Researcher: Which surface of shikimate kinase from Thioalkalivibrio sulfidiphilus does this minibinder cover?
Target: MTQTSNIILIGPMGAGKSTIGRQLAAALHLPFRDSDKEIEKRTGVDIPTIFEFEGEEGFRNRESAMLEELCTEQGIVLATGGGAVMRPQNRALLRDCGLVVYLKTSVKTQLRRTARDRNRPLLQTENPRARLEELMRIRDPLYREIAELTVDTDRDSIRKVVQEISRYYRMNNKDSIPQDDSNTEPQGDG
Starting binder: DEDEELFNPEKDRGDYYDFLYQLGKDAKLTPAEIFGISPEEKEEKKKKYLEQFNDPDFQLGLQ

Modeller: A broad stretch of helices and loops, mixing charged and hydrophobic patches. All structures and effects on binding here are computed, not measured. Each step is compared with the template, the best design so far.

Researcher: Does binding get worse or better with E4S and E5K?

Modeller: Most likely neither, so the template stays. In the binder's first helix, Ser4 gives up the salt bridge to target Arg116, while Lys5 keeps the backbone hydrogen bond to target Thr19.

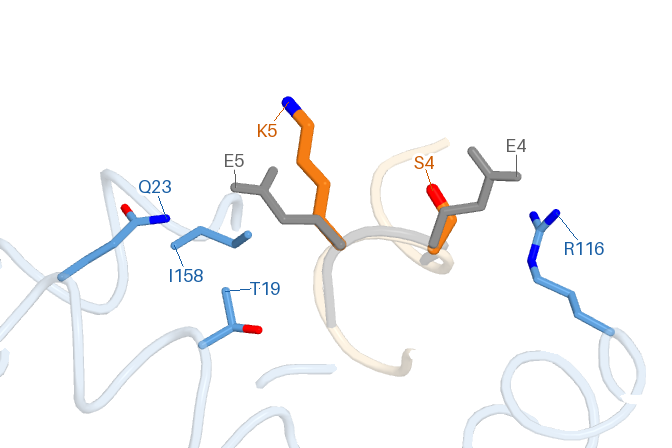
E4S and E5K near target Thr19, Arg116 and Ile158, with old side chains gray, new ones orange and target residues blue. Only one of the repeated predictions is pictured each time, with dashes for its possible hydrogen bonds; a bond that most other predictions lack is treated as absent in the text.

Researcher: Say what D15H and Y16W do to the interaction.

Modeller: Nothing notable is predicted. In the second helix, His15 trades a salt bridge with target Lys17 for hydrogen bonds to Asp34, Asp36 and Thr80. Trp16 keeps its packing but loses the hydrogen bond to target Asp117. These changes may cancel.

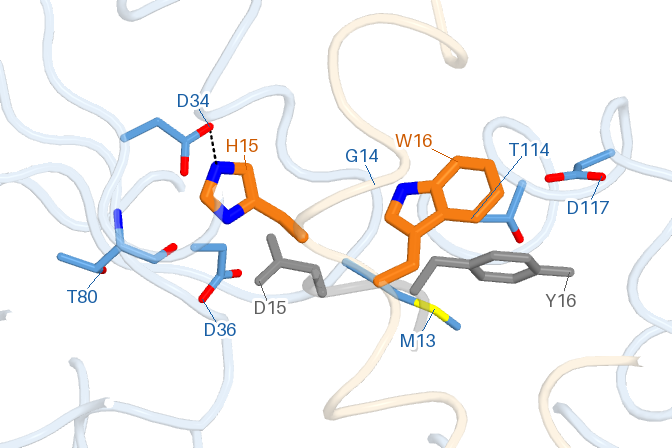
D15H and Y16W near target Asp34, Asp36 and Asp117.

Researcher: Would Y16W with L23F bind better or worse than the template?

Modeller: About the same, by prediction. The larger Phe23 adds contacts with target Leu123 and Asn127 without evident benefit, and Trp16 again lacks the hydrogen bond.

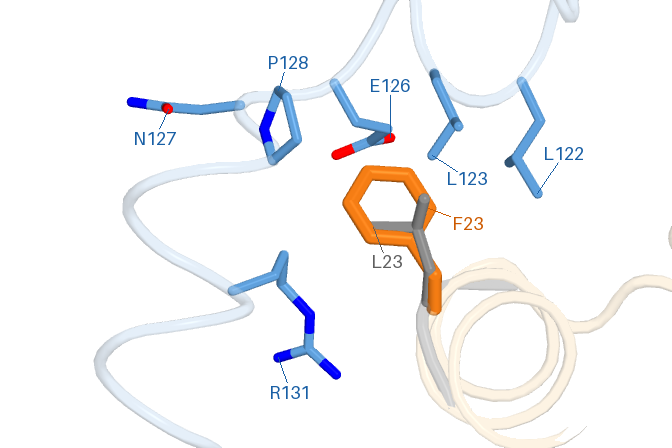
L23F near target Leu122, Leu123 and Pro128.

Researcher: Are E2G and Y16R expected to increase affinity?

Modeller: No change is expected. Gly2 largely lets go of target Ser157 and Ile158. Arg16 forms a salt bridge with target Asp117, perhaps offset by repulsion from Arg120.

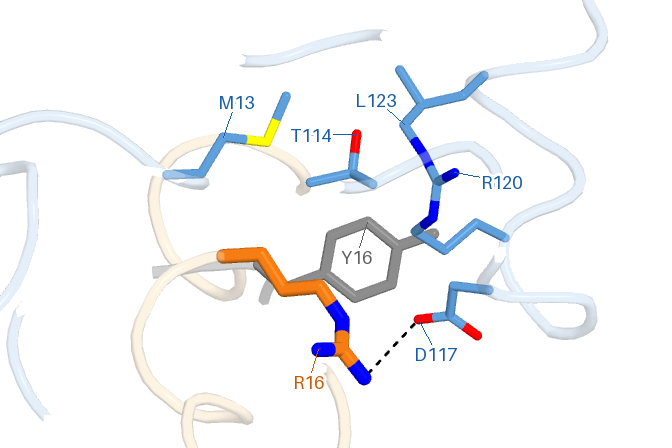
Y16R near target Met13, Asp117 and Arg120.

Researcher: How do D18E and D57K affect recognition?

Modeller: Predicted recognition improves, making this the template. The longer Glu18 keeps salt bridges to target Arg60 and Arg139 and now lies against Arg60, despite nearing Glu56. Lys57, in a previously unengaged loop position, touches target Arg42. Either edit could be responsible.

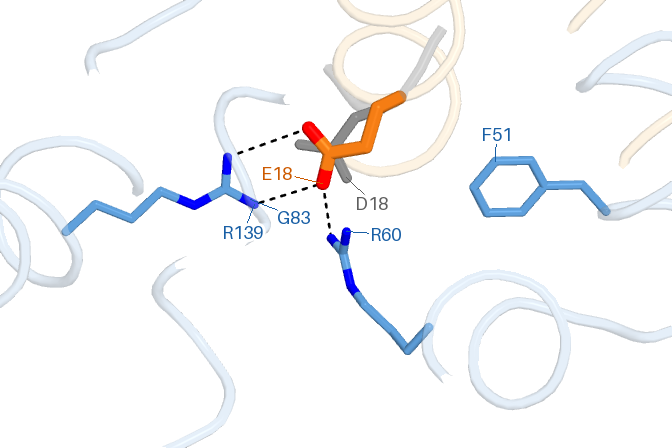
D18E near target Arg60 and Arg139.

Researcher: Is binding worse or better with Y16F, L20R, K25R and L60M?

Modeller: Worse, most likely. Phe16 lacks the hydroxyl that bonded to target Asp117, and Arg20 only grazes Arg120 and Leu122, where leucine nestled. Arg25 and Met60 preserve their contacts. Tryptophan did without that hydrogen bond, so I suspect position 20, perhaps through charge repulsion.

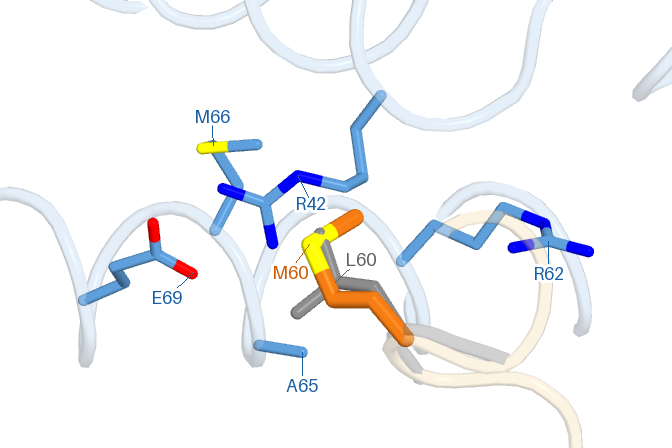
L60M near target Arg42, Ala65 and Met66.

Researcher: What do D15Y, E18T, D26W and K42Y do?

Modeller: They greatly loosen the modelled interaction. Each removes a charge, breaking salt bridges to target Lys17, Arg60 and Arg139, Arg131, and Glu52, respectively. The new aromatic packing apparently cannot compensate.

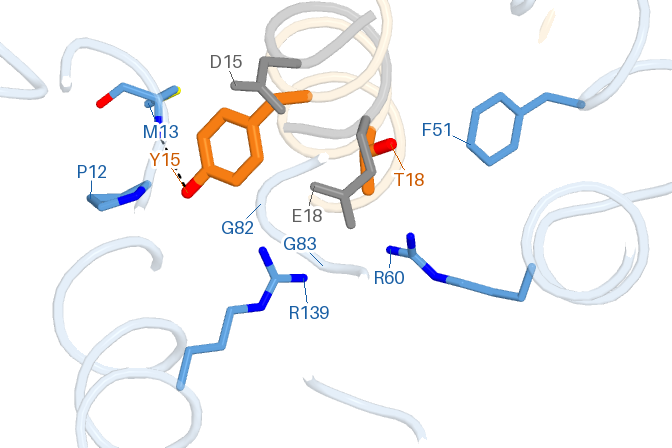
D15Y and E18T near target Met13, Arg60 and Arg139.

Researcher: Would L6N, Y17F, I34V and K48R bind better or worse?

Modeller: Worse than the template, in the prediction. Leu6 filled a site lined by target Gly16, Thr19, Ile20, Arg113 and Ile158; polar Asn6 keeps only Ile158, a plausible cause. Phe17 and Val34 add a little packing, and Arg48 stays peripheral.

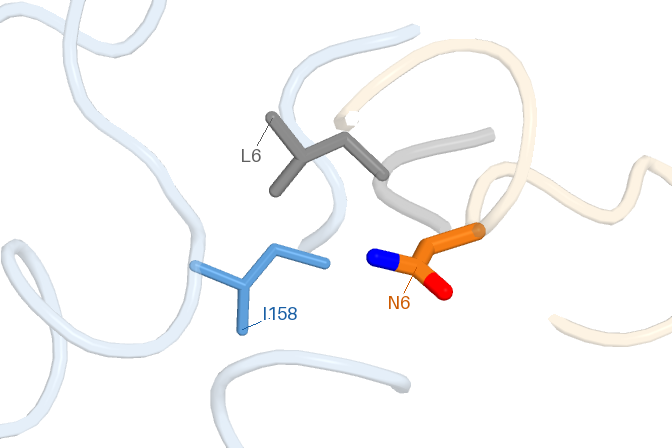
L6N near target Ile158, with the old binder laid onto the new pose.

Researcher: Should E5L, L6Y, E18D and K42R increase affinity?

Modeller: No change is expected. Tyr6 occupies the same site, hydrogen bonding to the target backbone at Gly16, Thr153 and Asp156. Leu5 leaves target Ile158, Asp18 loses its packing against Arg60, and Arg42 in the binder retains the Glu52 salt bridge. Gains may balance losses.

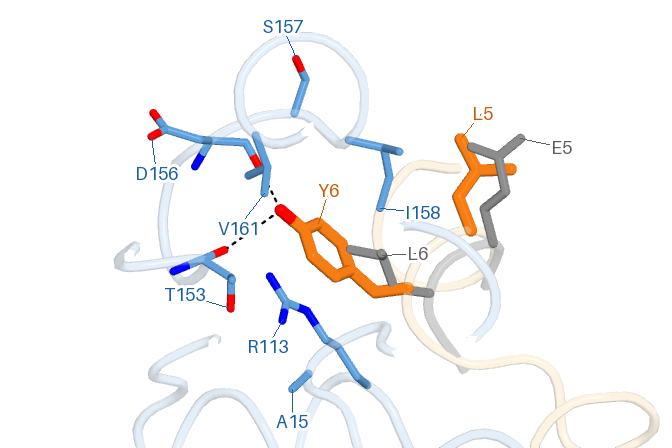
L6Y and E5L near target Thr153, Asp156 and Ile158.

Researcher: What about recognition with L6I, I34D, K45W and K46R?

Modeller: It suffers greatly in the model. Ile6, branched near its backbone, loses target Thr19 and Ile20, and Trp45 drops the salt bridge to target Asp46. Asp34 gains hydrogen bonds but puts charge against target Pro121 and Leu122. Arg46 still meets target Phe53. No single culprit is isolated.

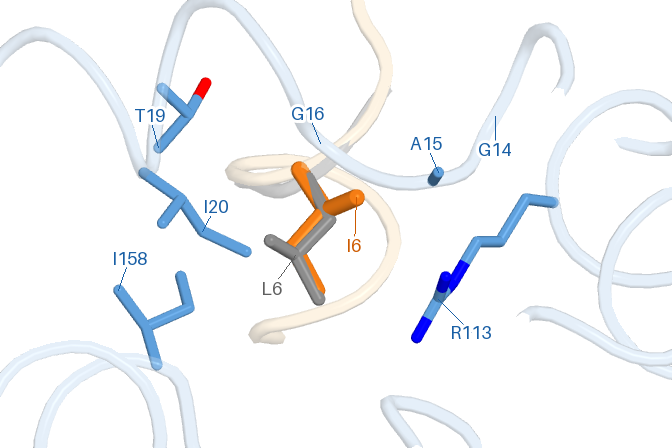
L6I near target Gly16, Ile20 and Ile158.

Researcher: Does binding get worse or better with E4S, L6F, A32S and Q52N?

Modeller: Better, most likely, and all four enter the template. Phe6 reaches target Thr153 and makes a backbone hydrogen bond with Gly16. In the third helix, Ser32's hydroxyl adds a bond to target Glu52. In the fourth, Asn52 bonds to the backbone of target Thr43 and Gly44. Ser4 remains marginal. The credit belongs to the combination.

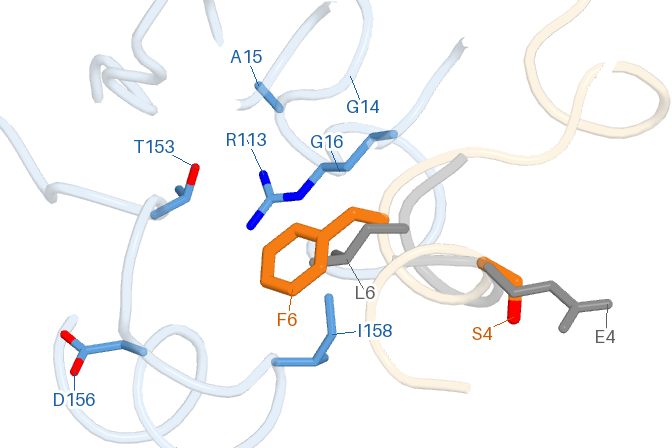
L6F and E4S, with target Gly16, Arg113 and Thr153.

Researcher: Say what E5L, E18D, E33Q and K46L do.

Modeller: They loosen the predicted interaction. Leu5 moves against target Ile20, Arg113 and Ile158, while binder Asp3 loses its salt bridges to Arg112 and Arg113, suggesting a shifted first helix. Asp18 again gives up packing. Gln33 makes no lasting contact, and Leu46 keeps target Phe53.

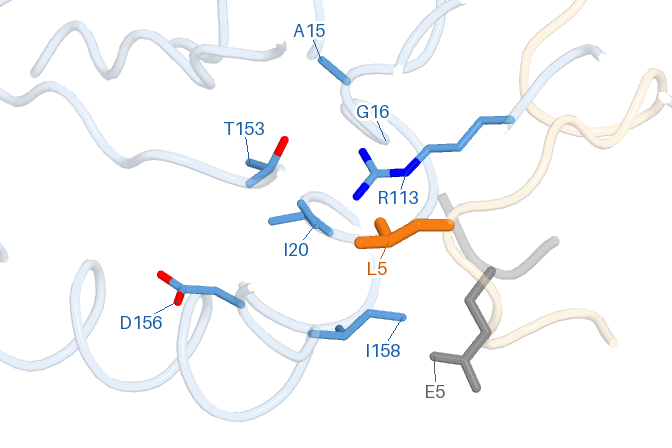
E5L near target Ile20, Arg113 and Ile158.

Researcher: Would D15Y, Y21F, P31H and I37V bind better or worse?

Modeller: Far worse, by prediction. Tyr15 again forfeits the salt bridge to target Lys17; histidine managed without it, but offered replacement hydrogen bonds. Phe21 loses target Glu56, His31 exchanges Phe51 packing for polar contacts, and Val37 loses a faint touch on Pro48.

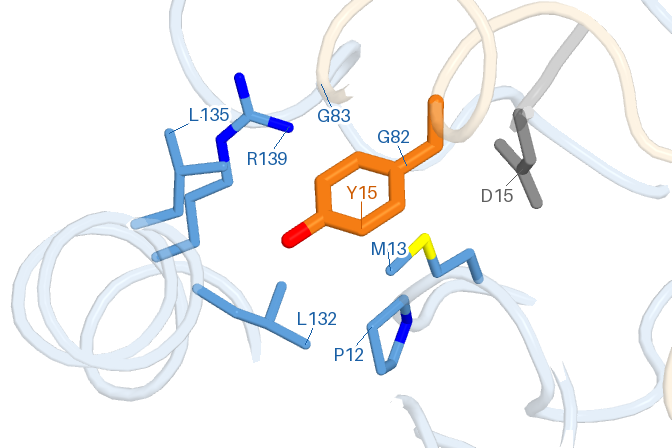
D15Y near target Met13, Leu132 and Arg139.

Researcher: Are Y21H and F58Q expected to increase affinity?

Modeller: No, a decrease is expected. His21 keeps target Phe51 and Glu56, while Gln58, in the binder's tail, shifts from Gly44 toward Arg42. The contacts explain little, though both replacements offer less hydrophobic surface.

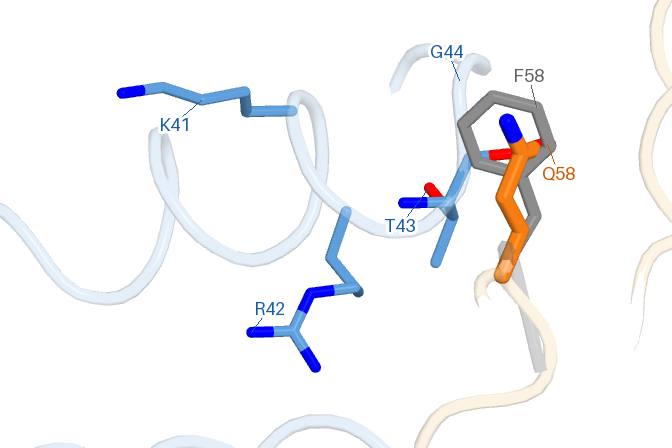
F58Q near target Arg42, Thr43 and Gly44.

Researcher: How do E2L, D3E, F6L and F58L affect recognition?

Modeller: Predicted recognition suffers. Leu2 and Glu3 disengage, costing the salt bridges to target Arg112 and Arg113. Leu6 gives up target Arg113, Thr153 and the Gly16 hydrogen bond, though it regains Ile20. Leu58 keeps its packing but loses the backbone bond to target Arg62.

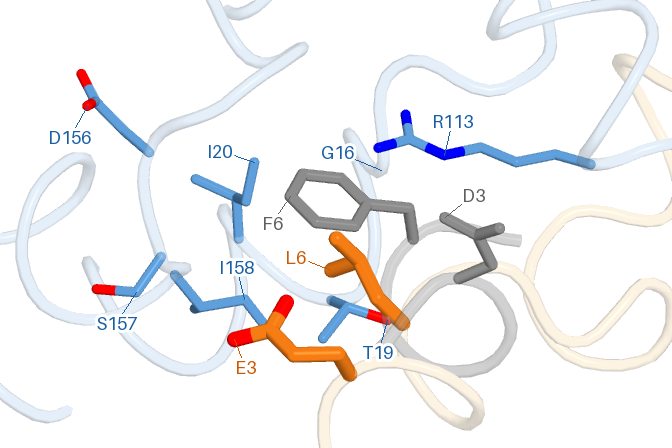
F6L and D3E near target Gly16, Arg113 and Ile158.

Researcher: Is binding worse or better with D12E, K25L, K46R and F58N?

Modeller: Much worse, most likely. Leu25 cannot form the salt bridge to target Glu56, and Asn58 retains only Thr43. Those losses seem likelier causes than Glu12, which drops a faint contact, or Arg46, which keeps target Phe53.

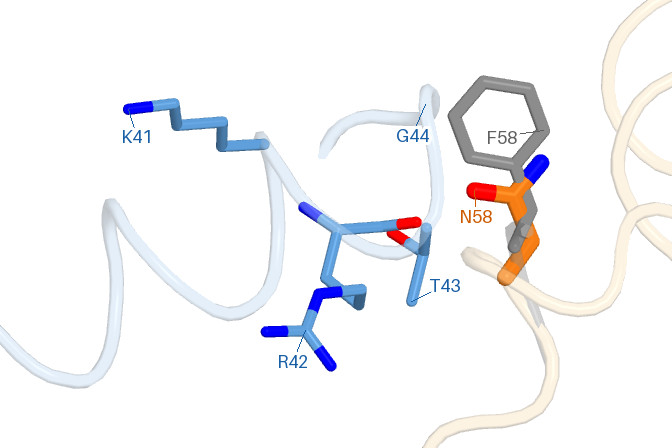
F58N near target Thr43 and Gly44.

Researcher: Which design is best overall?

Modeller: The template carrying E4S, L6F, D18E, A32S, Q52N and D57K. It is predicted to bind far better than the start, with a confidently modelled interface.
Final binder: DEDSEFFNPEKDRGDYYEFLYQLGKDAKLTPSEIFGISPEEKEEKKKKYLENFNDPKFQLGLQ

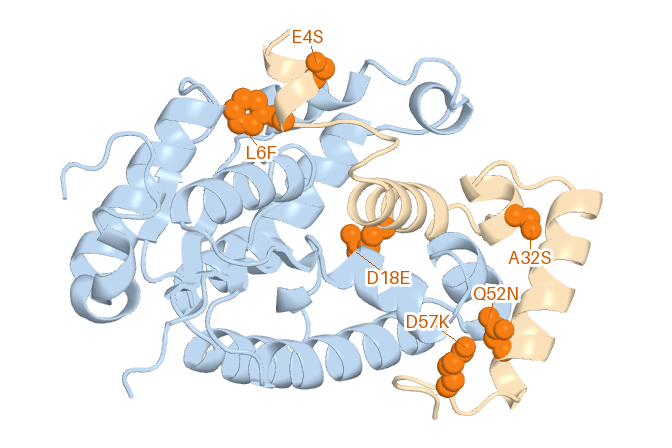
The final complex, with the target pale blue, the binder pale orange and side chains differing from the start as orange spheres.

Researcher: What does this target want from a binder?

Modeller: The predictions favor hydrophobic anchors among matched charges, though edits came in groups, so individual preferences are inferred. On the binder, they favor phenylalanine at 6 and 58, leucine at 20 and tyrosine at 21, alongside the untested packing of Phe7, Phe19 and Phe35. Acids at 3, 15 and 18 meet target arginines and Lys17, while Lys25, Lys42 and Lys45 meet target Glu56, Glu52 and Asp46. Small polar side chains suit 32 and 52, and positions 4, 16 and 23 allow some variation. The predictions argue against tyrosine at 15, asparagine or isoleucine at 6, smaller residues at 58, and trading several salt bridges for bulk.